# Mutating an antibody Fv against Protein GVQW3-like

The starting design is an antibody Fv set against a mostly helical surface of Protein GVQW3-like, from Ecdysozoa. The target sequence may represent a single domain of that protein.

Target: MDKIEHRAVIKYLNLKGLTPKAIHEDMSATLGESAPSYATVKNWVAEFKRGRETIQDEARSGRPSTAPLINSKKKL

Starting design: VH: DVQLQESGPSLVKPSQTLSLTCSVTGDSVSTDLWSWIRKFPGNRLEYMGYVLDPSVRHYNPSLKSRISITRDTSKNQYYLDLNSVTTEDTATYYCANDDLEYWGQGTLVTVSA VL: DIVLTQSPATLSVTPGNSVSLSCRASQSVNSFLHWYQQKSHESPRLLIKAASERASGIPSRFSGSGSGTDFTLSINSVETEDFGMYFCQQSFKNNHTFGGGTKLEIK

The two are predicted to dock like this:
Amino acid sequence: MDKIEHRAVIKYLNLKGLTPKAIHEDMSATLGESAPSYATVKNWVAEFKRGRETIQDEARSGRPSTAPLINSKKKL
Amino acid sequence: DVQLQESGPSLVKPSQTLSLTCSVTGDSVSTDLWSWIRKFPGNRLEYMGYVLDPSVRHYNPSLKSRISITRDTSKNQYYLDLNSVTTEDTATYYCANDDLEYWGQGTLVTVSA
Amino acid sequence: DIVLTQSPATLSVTPGNSVSLSCRASQSVNSFLHWYQQKSHESPRLLIKAASERASGIPSRFSGSGSGTDFTLSINSVETEDFGMYFCQQSFKNNHTFGGGTKLEIK
Repeated sequence: MDKIEHRAVIKYLNLKGLTPKAIHEDMSATLGESAPSYATVKNWVAEFKRGRETIQDEARSGRPSTAPLINSKKKL
Repeated sequence: DVQLQESGPSLVKPSQTLSLTCSVTGDSVSTDLWSWIRKFPGNRLEYMGYVLDPSVRHYNPSLKSRISITRDTSKNQYYLDLNSVTTEDTATYYCANDDLEYWGQGTLVTVSA
Repeated sequence: DIVLTQSPATLSVTPGNSVSLSCRASQSVNSFLHWYQQKSHESPRLLIKAASERASGIPSRFSGSGSGTDFTLSINSVETEDFGMYFCQQSFKNNHTFGGGTKLEIK
């Protein structure tokens, strides 16, 4: 599973309300050594909670993110 | 060793804002989740929420419109603000680290006219 | 919210005897279930983390078991210092919840 697929799973489990530790344990149980680290999970959860909508690498794509409204509405 | 200590008023009037400070030593508030928990008369514990970094919060849905948890990394402190309190908010308030292993001593806050 | 139901509400025991305390979750919390002791006028003390792992400095007479929805705290040979309140807590979901507690008292 590549890192973009990891981010999609992290995004989904965060929307379900799982803690970063619960997400990391779930992915580790399924993916074993190919699972993302706890630090990676924490960082992506923080990004998604700040309203990031994309899973692509923005630093290499010119950073188009301007309006994370969908995620903000779901958190209310 | 990680140590946490709550501070703030012990008496708050209804409709006012309850404001508490947690001072942390032995760890940095910038590195993990930092929590507030309260214990009501009758031994019921309620998780109130956490702060993870300057912009990331989780609040108990029952408190969502009234609660704010913030931090100041330069003072190594984090804060609870609970708006529009009633007598039902009378409780002992605790701060705690991410995995709730280290707790403050707790501070009793009474809400009465 | 995930509701944690503890039973019994009160457990009377003679020191030296063994007891088990129950915590049941309304939905699976995997192993993200933790046990705390709280004595009068003290802060909660973490006993067991992640269902079965004793916290640092906790005597071996305390043990935890279970996963999913059914969890047990066991205390072998209860000592007089063990009397007080016991709470379970889940950290599977961000909205962490606590059980209602079990009071362990001298018989």

All structures and effects on binding are judgments from structure prediction, not measurements. Numbering is sequential along each chain. Binder residues are marked VH or VL, and unmarked residues belong to the target.

On the VL side, CDR-L3 lies along the target loop from G17 to T19. VL S91 and VL F92 make backbone hydrogen bonds with T19, while VL N94 hydrogen-bonds to the G17 backbone and rests against T19. The VL F92 ring sits on L18 and A22, and VL K93 lies against G17 and L18. From CDR-L1, VL F32 covers K21, A22 and E25.

On the other side, VH D32 forms a salt bridge with K42, as VH D53 does with R50. VH L52 meets A46, and VH V56 rests on A46, K49 and R50.

Each variant is built on and compared with the template, the best design so far.

## 1. VH D99→S

Serine in place of VH D99 makes the design less likely to bind, by the model. This CDR-H3 aspartate only grazes K21, and the variant cannot be placed reliably on the target. Its negative charge may help attract the lysine even without close contact. The template stays.

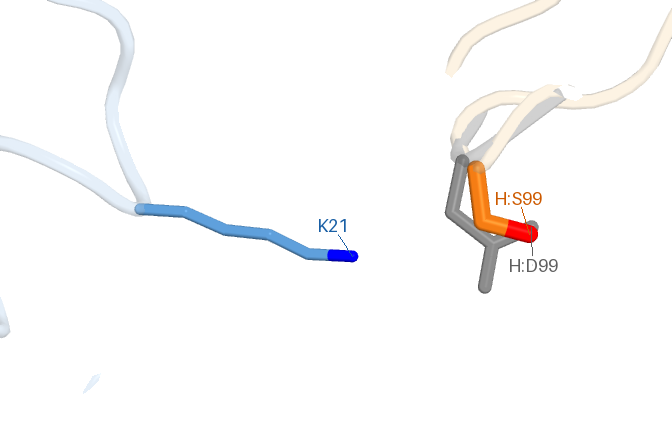
VH D99→S beside target K21, with the old side chain in gray, the new one in orange and target residues in blue. These views use one predicted model apiece and draw its polar contacts as dashes; the discussion ignores those that don't recur across predictions.

## 2. VH Y50→W, VL F92→E

The calculation disfavors VH Y50→W combined with VL F92→E. In the template, VH Y50 brushes K49 and VL F92 covers L18 and A22; the new contacts are uncertain. A carboxylate would plausibly suit that nonpolar patch poorly, though the bulkier tryptophan could also contribute.

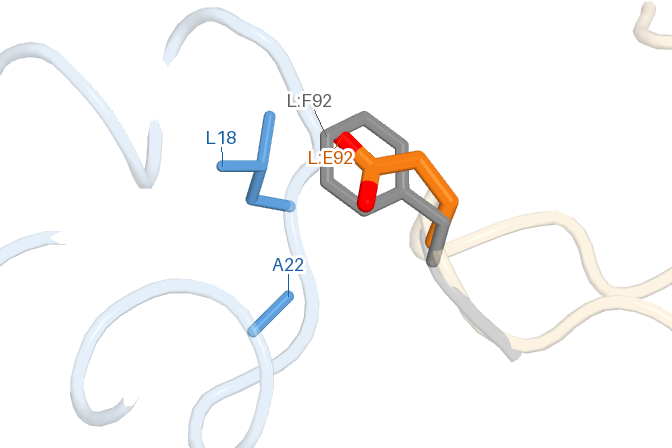
VL F92→E with target L18 and A22, overlaid on the template's pose.

## 3. VH D98→R, VL F92→G, VL N94→S

With VH D98→R, VL F92→G and VL N94→S, the model rates binding less likely. No dependable pose emerges. The mutations reverse a charge at the edge of Y38, remove the ring over L18 and A22, and shorten the side chain that bonds to G17. Any of these could be costly.

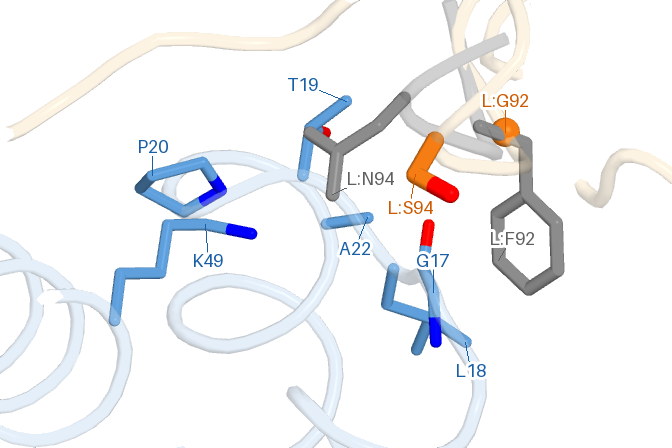
VL N94→S and VL F92→G on the template's pose, with target G17 to P20, A22 and K49.

## 4. VH Y50→R, VH S55→Q, VL F92→V

The combination of VH Y50→R, VH S55→Q and VL F92→V is disfavored by the calculation. VH Y50 and VH S55 make only glancing contact with K49 and R50, respectively, and the variant's placement is unclear. Arginine might be repelled by these basic residues, and valine may be too short to cover L18 and A22, but the effects cannot be separated.

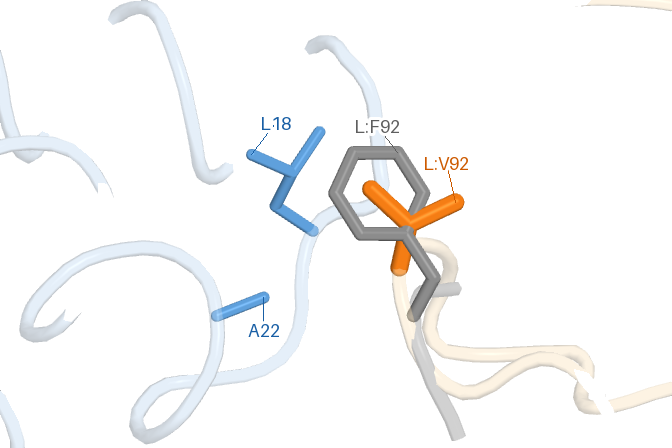
VL F92→V next to target L18 and A22.

## 5. VL F92→L

Made alone, VL F92→L leaves the Fv less likely to bind, by the model. Leucine is still hydrophobic, but whether it holds the contacts with L18 and A22 is unresolved here. The result suggests that the size or flat shape of phenylalanine matters too. The starting design remains the template.

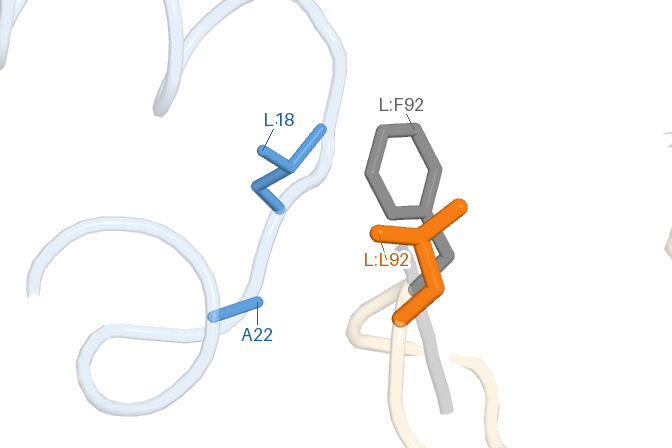
VL F92→L shown with target L18 and A22.

## 6. VH D53→E

The calculation favors VH D53→E, which becomes the template. The mutation keeps the negative charge in CDR-H2 and adds a methylene. The local contacts do not explain the gain: aspartate forms a salt bridge with R50, whereas glutamate only skims it.

Elsewhere in the new template, VH D99 forms a salt bridge with K21, VL N30 hydrogen-bonds to E25, and VH D32 has only marginal contact with K42.

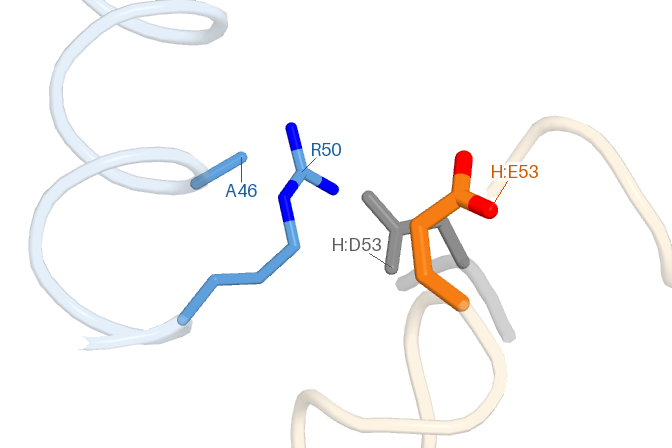
VH D53→E near target A46 and R50.

## 7. VH S55→Y, VH D99→E, VL F92→Y

A variant carrying VH S55→Y, VH D99→E and VL F92→Y is far less likely to bind, by the model. Its pose is too uncertain to read. It puts a large ring at the fringe of K49 and R50, lengthens the acid paired with K21, and adds a hydroxyl to the ring on L18 and A22. Crowding or a misaligned salt bridge could be responsible, but no single mutation can be blamed.

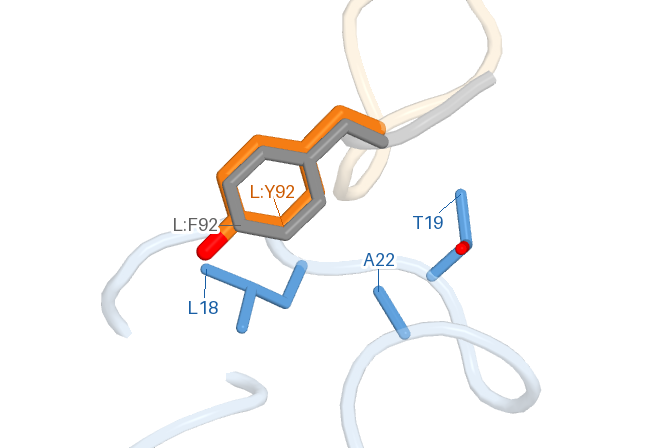
VL F92→Y superimposed on the template's pose, with target L18, T19 and A22.

## 8. VH D32→E, VH E53→D, VL N30→R

Together, VH D32→E, VH E53→D and VL N30→R are disfavored by the calculation. The template's VH acids lightly touch K42 and R50, and VL N30 bonds to E25. Arginine could in principle pair with E25, but there is no trustworthy pose to show it. The set also undoes the gain of variant 6, which may account for some of the loss.

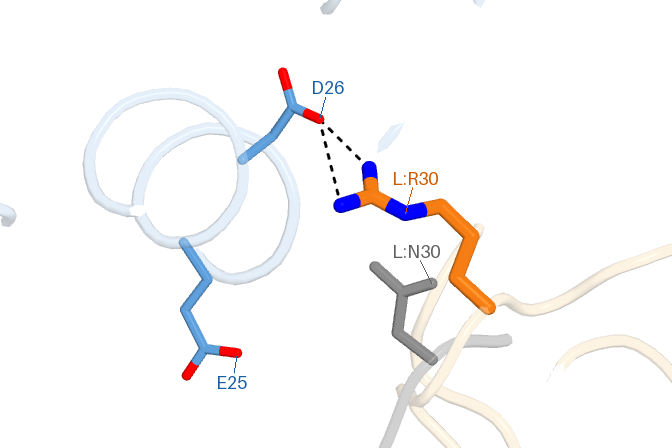
VL N30→R beside target E25 and D26.

## 9. VH S55→R, VH D99→Y, VL S91→R

Binding is less likely, by the model, after VH S55→R, VH D99→Y and VL S91→R. The new contacts are undetermined. The variant removes the acid paired with K21, adds positive charge near K49 and R50, and enlarges a small residue that bonds with T19. A more positive binder probably suits this basic surface poorly.

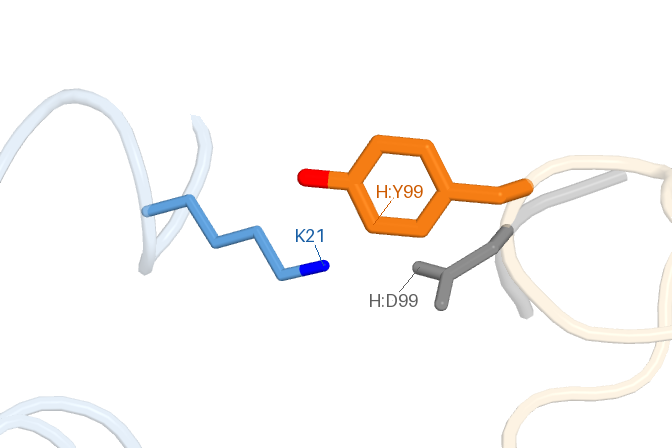
VH D99→Y and target K21, viewed on the template's pose.

## 10. VL F92→Y

On its own, VL F92→Y is disfavored by the calculation. Tyrosine keeps the ring that covers L18 and A22 and adds only a hydroxyl, yet the variant has no reliable placement. The site may tolerate neither the added length nor the polarity well. Variant 6 remains the template.

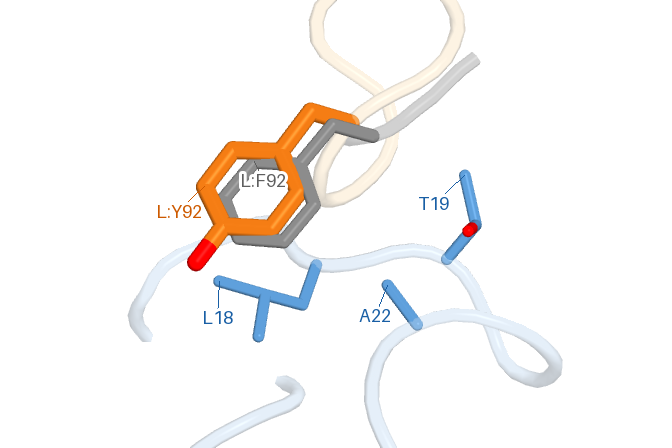
VL F92→Y with target L18, T19 and A22, laid over the template's pose.

## 11. VH L33→W, VL N94→E

Pairing VH L33→W with VL N94→E makes the design far more likely to bind, by the model. VH L33 has no consistent target contact, whereas tryptophan reaches K42, where its broad ring can lie against the lysine's carbon chain.

VL E94 keeps the backbone-to-backbone hydrogen bond with G17 and sits against that residue. It gives up asparagine's side-chain bond to G17 and its contact with T19, and gains a salt bridge with K49. Both new interactions are plausible contributors, and this variant does not divide the credit. Both mutations enter the template.

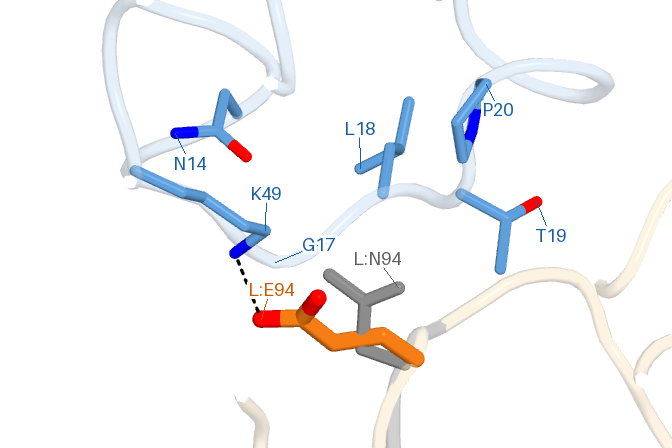
VL N94→E among target N14, G17 to P20 and K49.

## 12. VH W33→A, VH L52→F

The calculation strongly disfavors VH W33→A with VH L52→F. Alanine loses the tryptophan's contact with K42. VH L52 only grazes A46 in this template, and phenylalanine does no more than graze K42 and A46. The pose also shifts, and VH V56 comes away from R50. A ring at VH 52 apparently cannot stand in for one at VH 33, though either mutation could drive the shift.

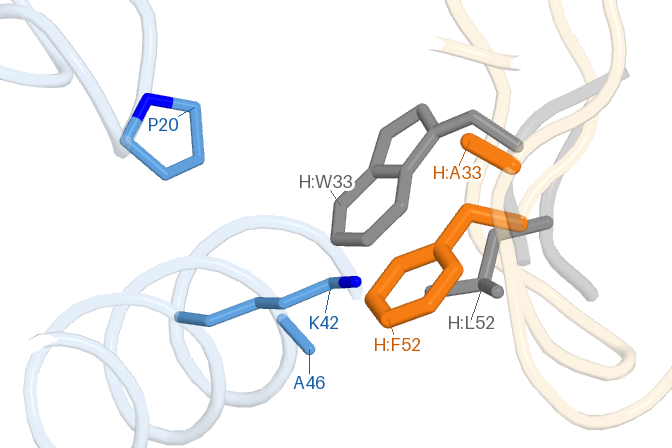
VH W33→A and VH L52→F with target P20, K42 and A46.

## 13. VH V56→Y, VL E94→F

With VH V56→Y and VL E94→F, the Fv is far less likely to bind, by the model. Valine rests on K49 and R50, while tyrosine keeps only K49. VL F94 retains the backbone bond with G17 and settles against T19 and P20, but cannot form the salt bridge with K49. The bond from VL N30 to E25 also disappears. The new nonpolar contact seems not to repay these losses.

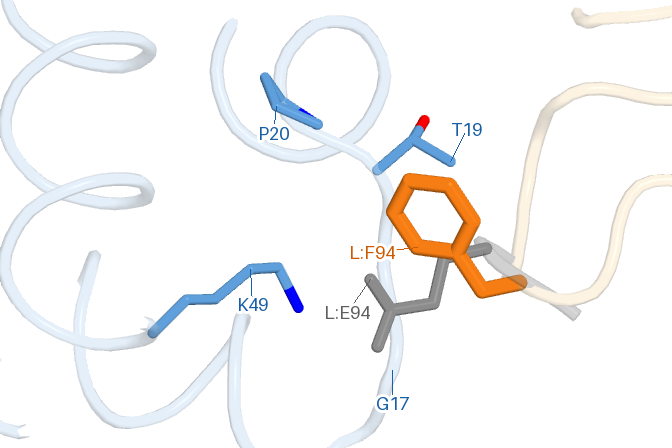
VL E94→F near target G17, T19, P20 and K49.

## 14. VL F92→L

Repeated on the current template, VL F92→L is again disfavored by the calculation. This time the contacts can be read: leucine keeps the backbone bond with T19 and the contact with A22, but no longer covers L18. VL N30 also loses its bond to E25. This suggests that phenylalanine is valuable because it spans both L18 and A22.

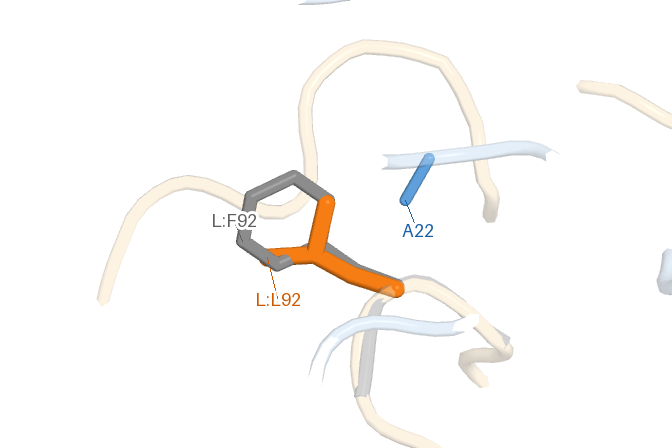
VL F92→L beside target A22, with the template laid onto the variant's pose.

## 15. VL K93→R, VL E94→G

The model finds binding far less likely with VL K93→R and VL E94→G. The variant cannot be positioned with confidence. Arginine preserves the charge of the lysine lying on G17 and L18, while glycine removes the acid paired with K49 and may loosen CDR-L3. Glycine is the more drastic change chemically, but its effect is not isolated.

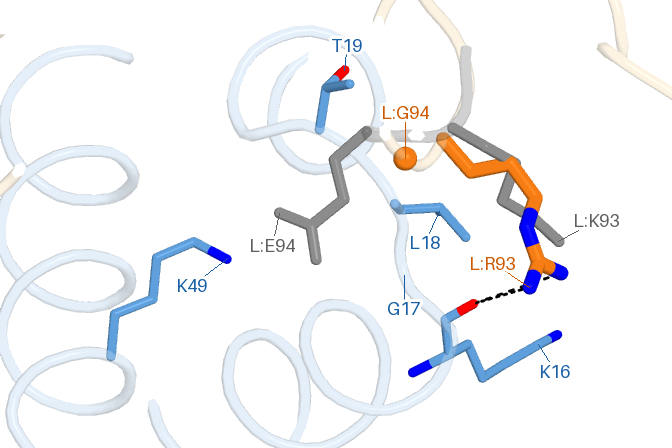
VL K93→R and VL E94→G with target K16 to T19 and K49.

## 16. VH T31→D, VL F32→L, VL K93→L

The set of VH T31→D, VL F32→L and VL K93→L is favored by the calculation, and all three are carried forward. VL L32 stays on K21 and A22 but gives up the ring's contact with E25. That glutamate now hydrogen-bonds to the backbone and side chain of VL S31 instead of VL N30, perhaps because the smaller leucine leaves room.

VL L93 drops the contact with G17 and gives L18 a nonpolar partner. Neither residue at VH 31 holds a lasting contact, although aspartate might add long-range attraction to the basic surface. Each mutation's share of the gain is unknown.

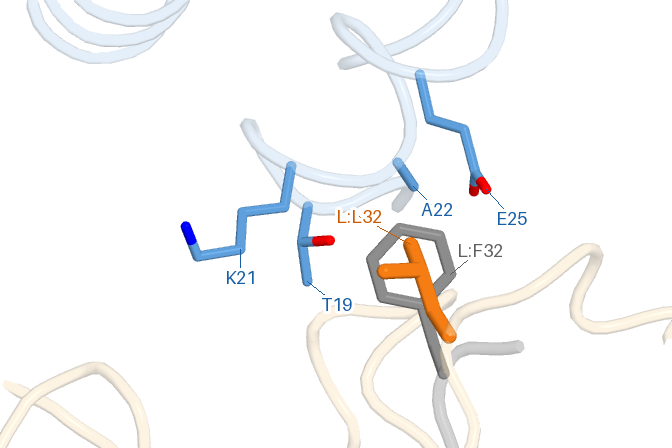
VL F32→L with target T19, K21, A22 and E25.

## 17. VL E94→N

The reversion VL E94→N is less likely to bind, by the model. Asparagine keeps the backbone bond with G17 and recovers its side-chain bond there and its contact with T19, but the salt bridge with K49 is gone. This single change shows that glutamate contributes to the prediction in its own right, probably through that charge pair. The template keeps VL E94.

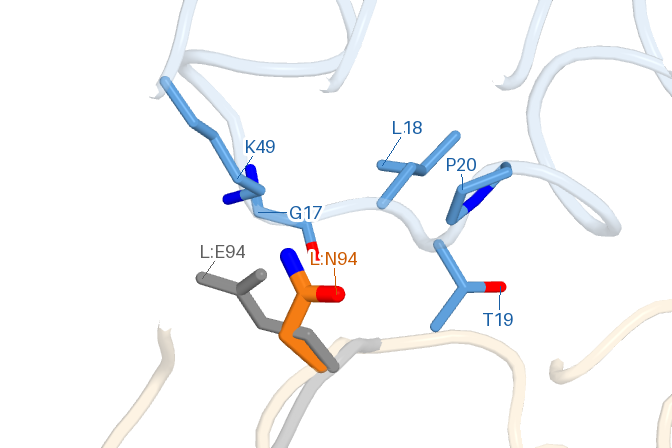
VL E94→N alongside target G17 to P20 and K49.

## The final design

Variant 16 is the best overall. By the model, it is far more likely to bind than the starting design, and its interface is predicted with confidence. It carries VH T31→D, VH L33→W, VH D53→E, VL F32→L, VL K93→L and VL N94→E.

Final design: VH: DVQLQESGPSLVKPSQTLSLTCSVTGDSVSDDWWSWIRKFPGNRLEYMGYVLEPSVRHYNPSLKSRISITRDTSKNQYYLDLNSVTTEDTATYYCANDDLEYWGQGTLVTVSA VL: DIVLTQSPATLSVTPGNSVSLSCRASQSVNSLLHWYQQKSHESPRLLIKAASERASGIPSRFSGSGSGTDFTLSINSVETEDFGMYFCQQSFLENHTFGGGTKLEIK

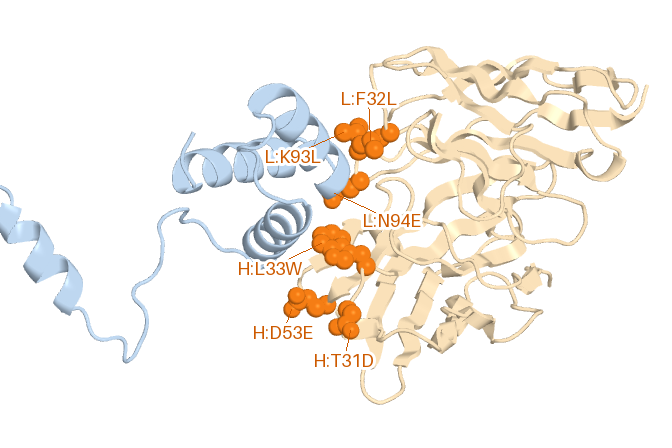
The final complex, with the target in pale blue, the binder in pale orange and side chains that differ from the start as orange spheres.

## What this target wants from a binder

The predictions favor acids facing the target's basic residues. In the final interface, VH D32 and VH D98 pair with K42, VH D99 with K21, VH E53 with R50, and VL E94 with K49. Single mutations support glutamate over aspartate at VH 53, glutamate over asparagine at VL 94, and aspartate over serine at VH 99.

They also favor a CDR-L3 that follows the target loop, making backbone bonds with G17 and T19 and laying a phenylalanine at VL 92 across L18 and A22. Even leucine and tyrosine fall short at that position.

Nonpolar side chains complete the modelled fit: VH W33 on K42, VH V56 on K49 and R50, VL L32 on K21 and A22, and VL L93 on L18. Mutations at these positions come only in combinations, so the individual preferences are less certain. Beside them, the small, polar VL S31 supplies hydrogen bonds to E25.

The calculations argue against replacing VL F92 or removing the acids at VL 94 and VH 99. Every variant that introduces an arginine is also disfavored, although always alongside other mutations, so extra positive charge deserves caution on this lysine-rich site.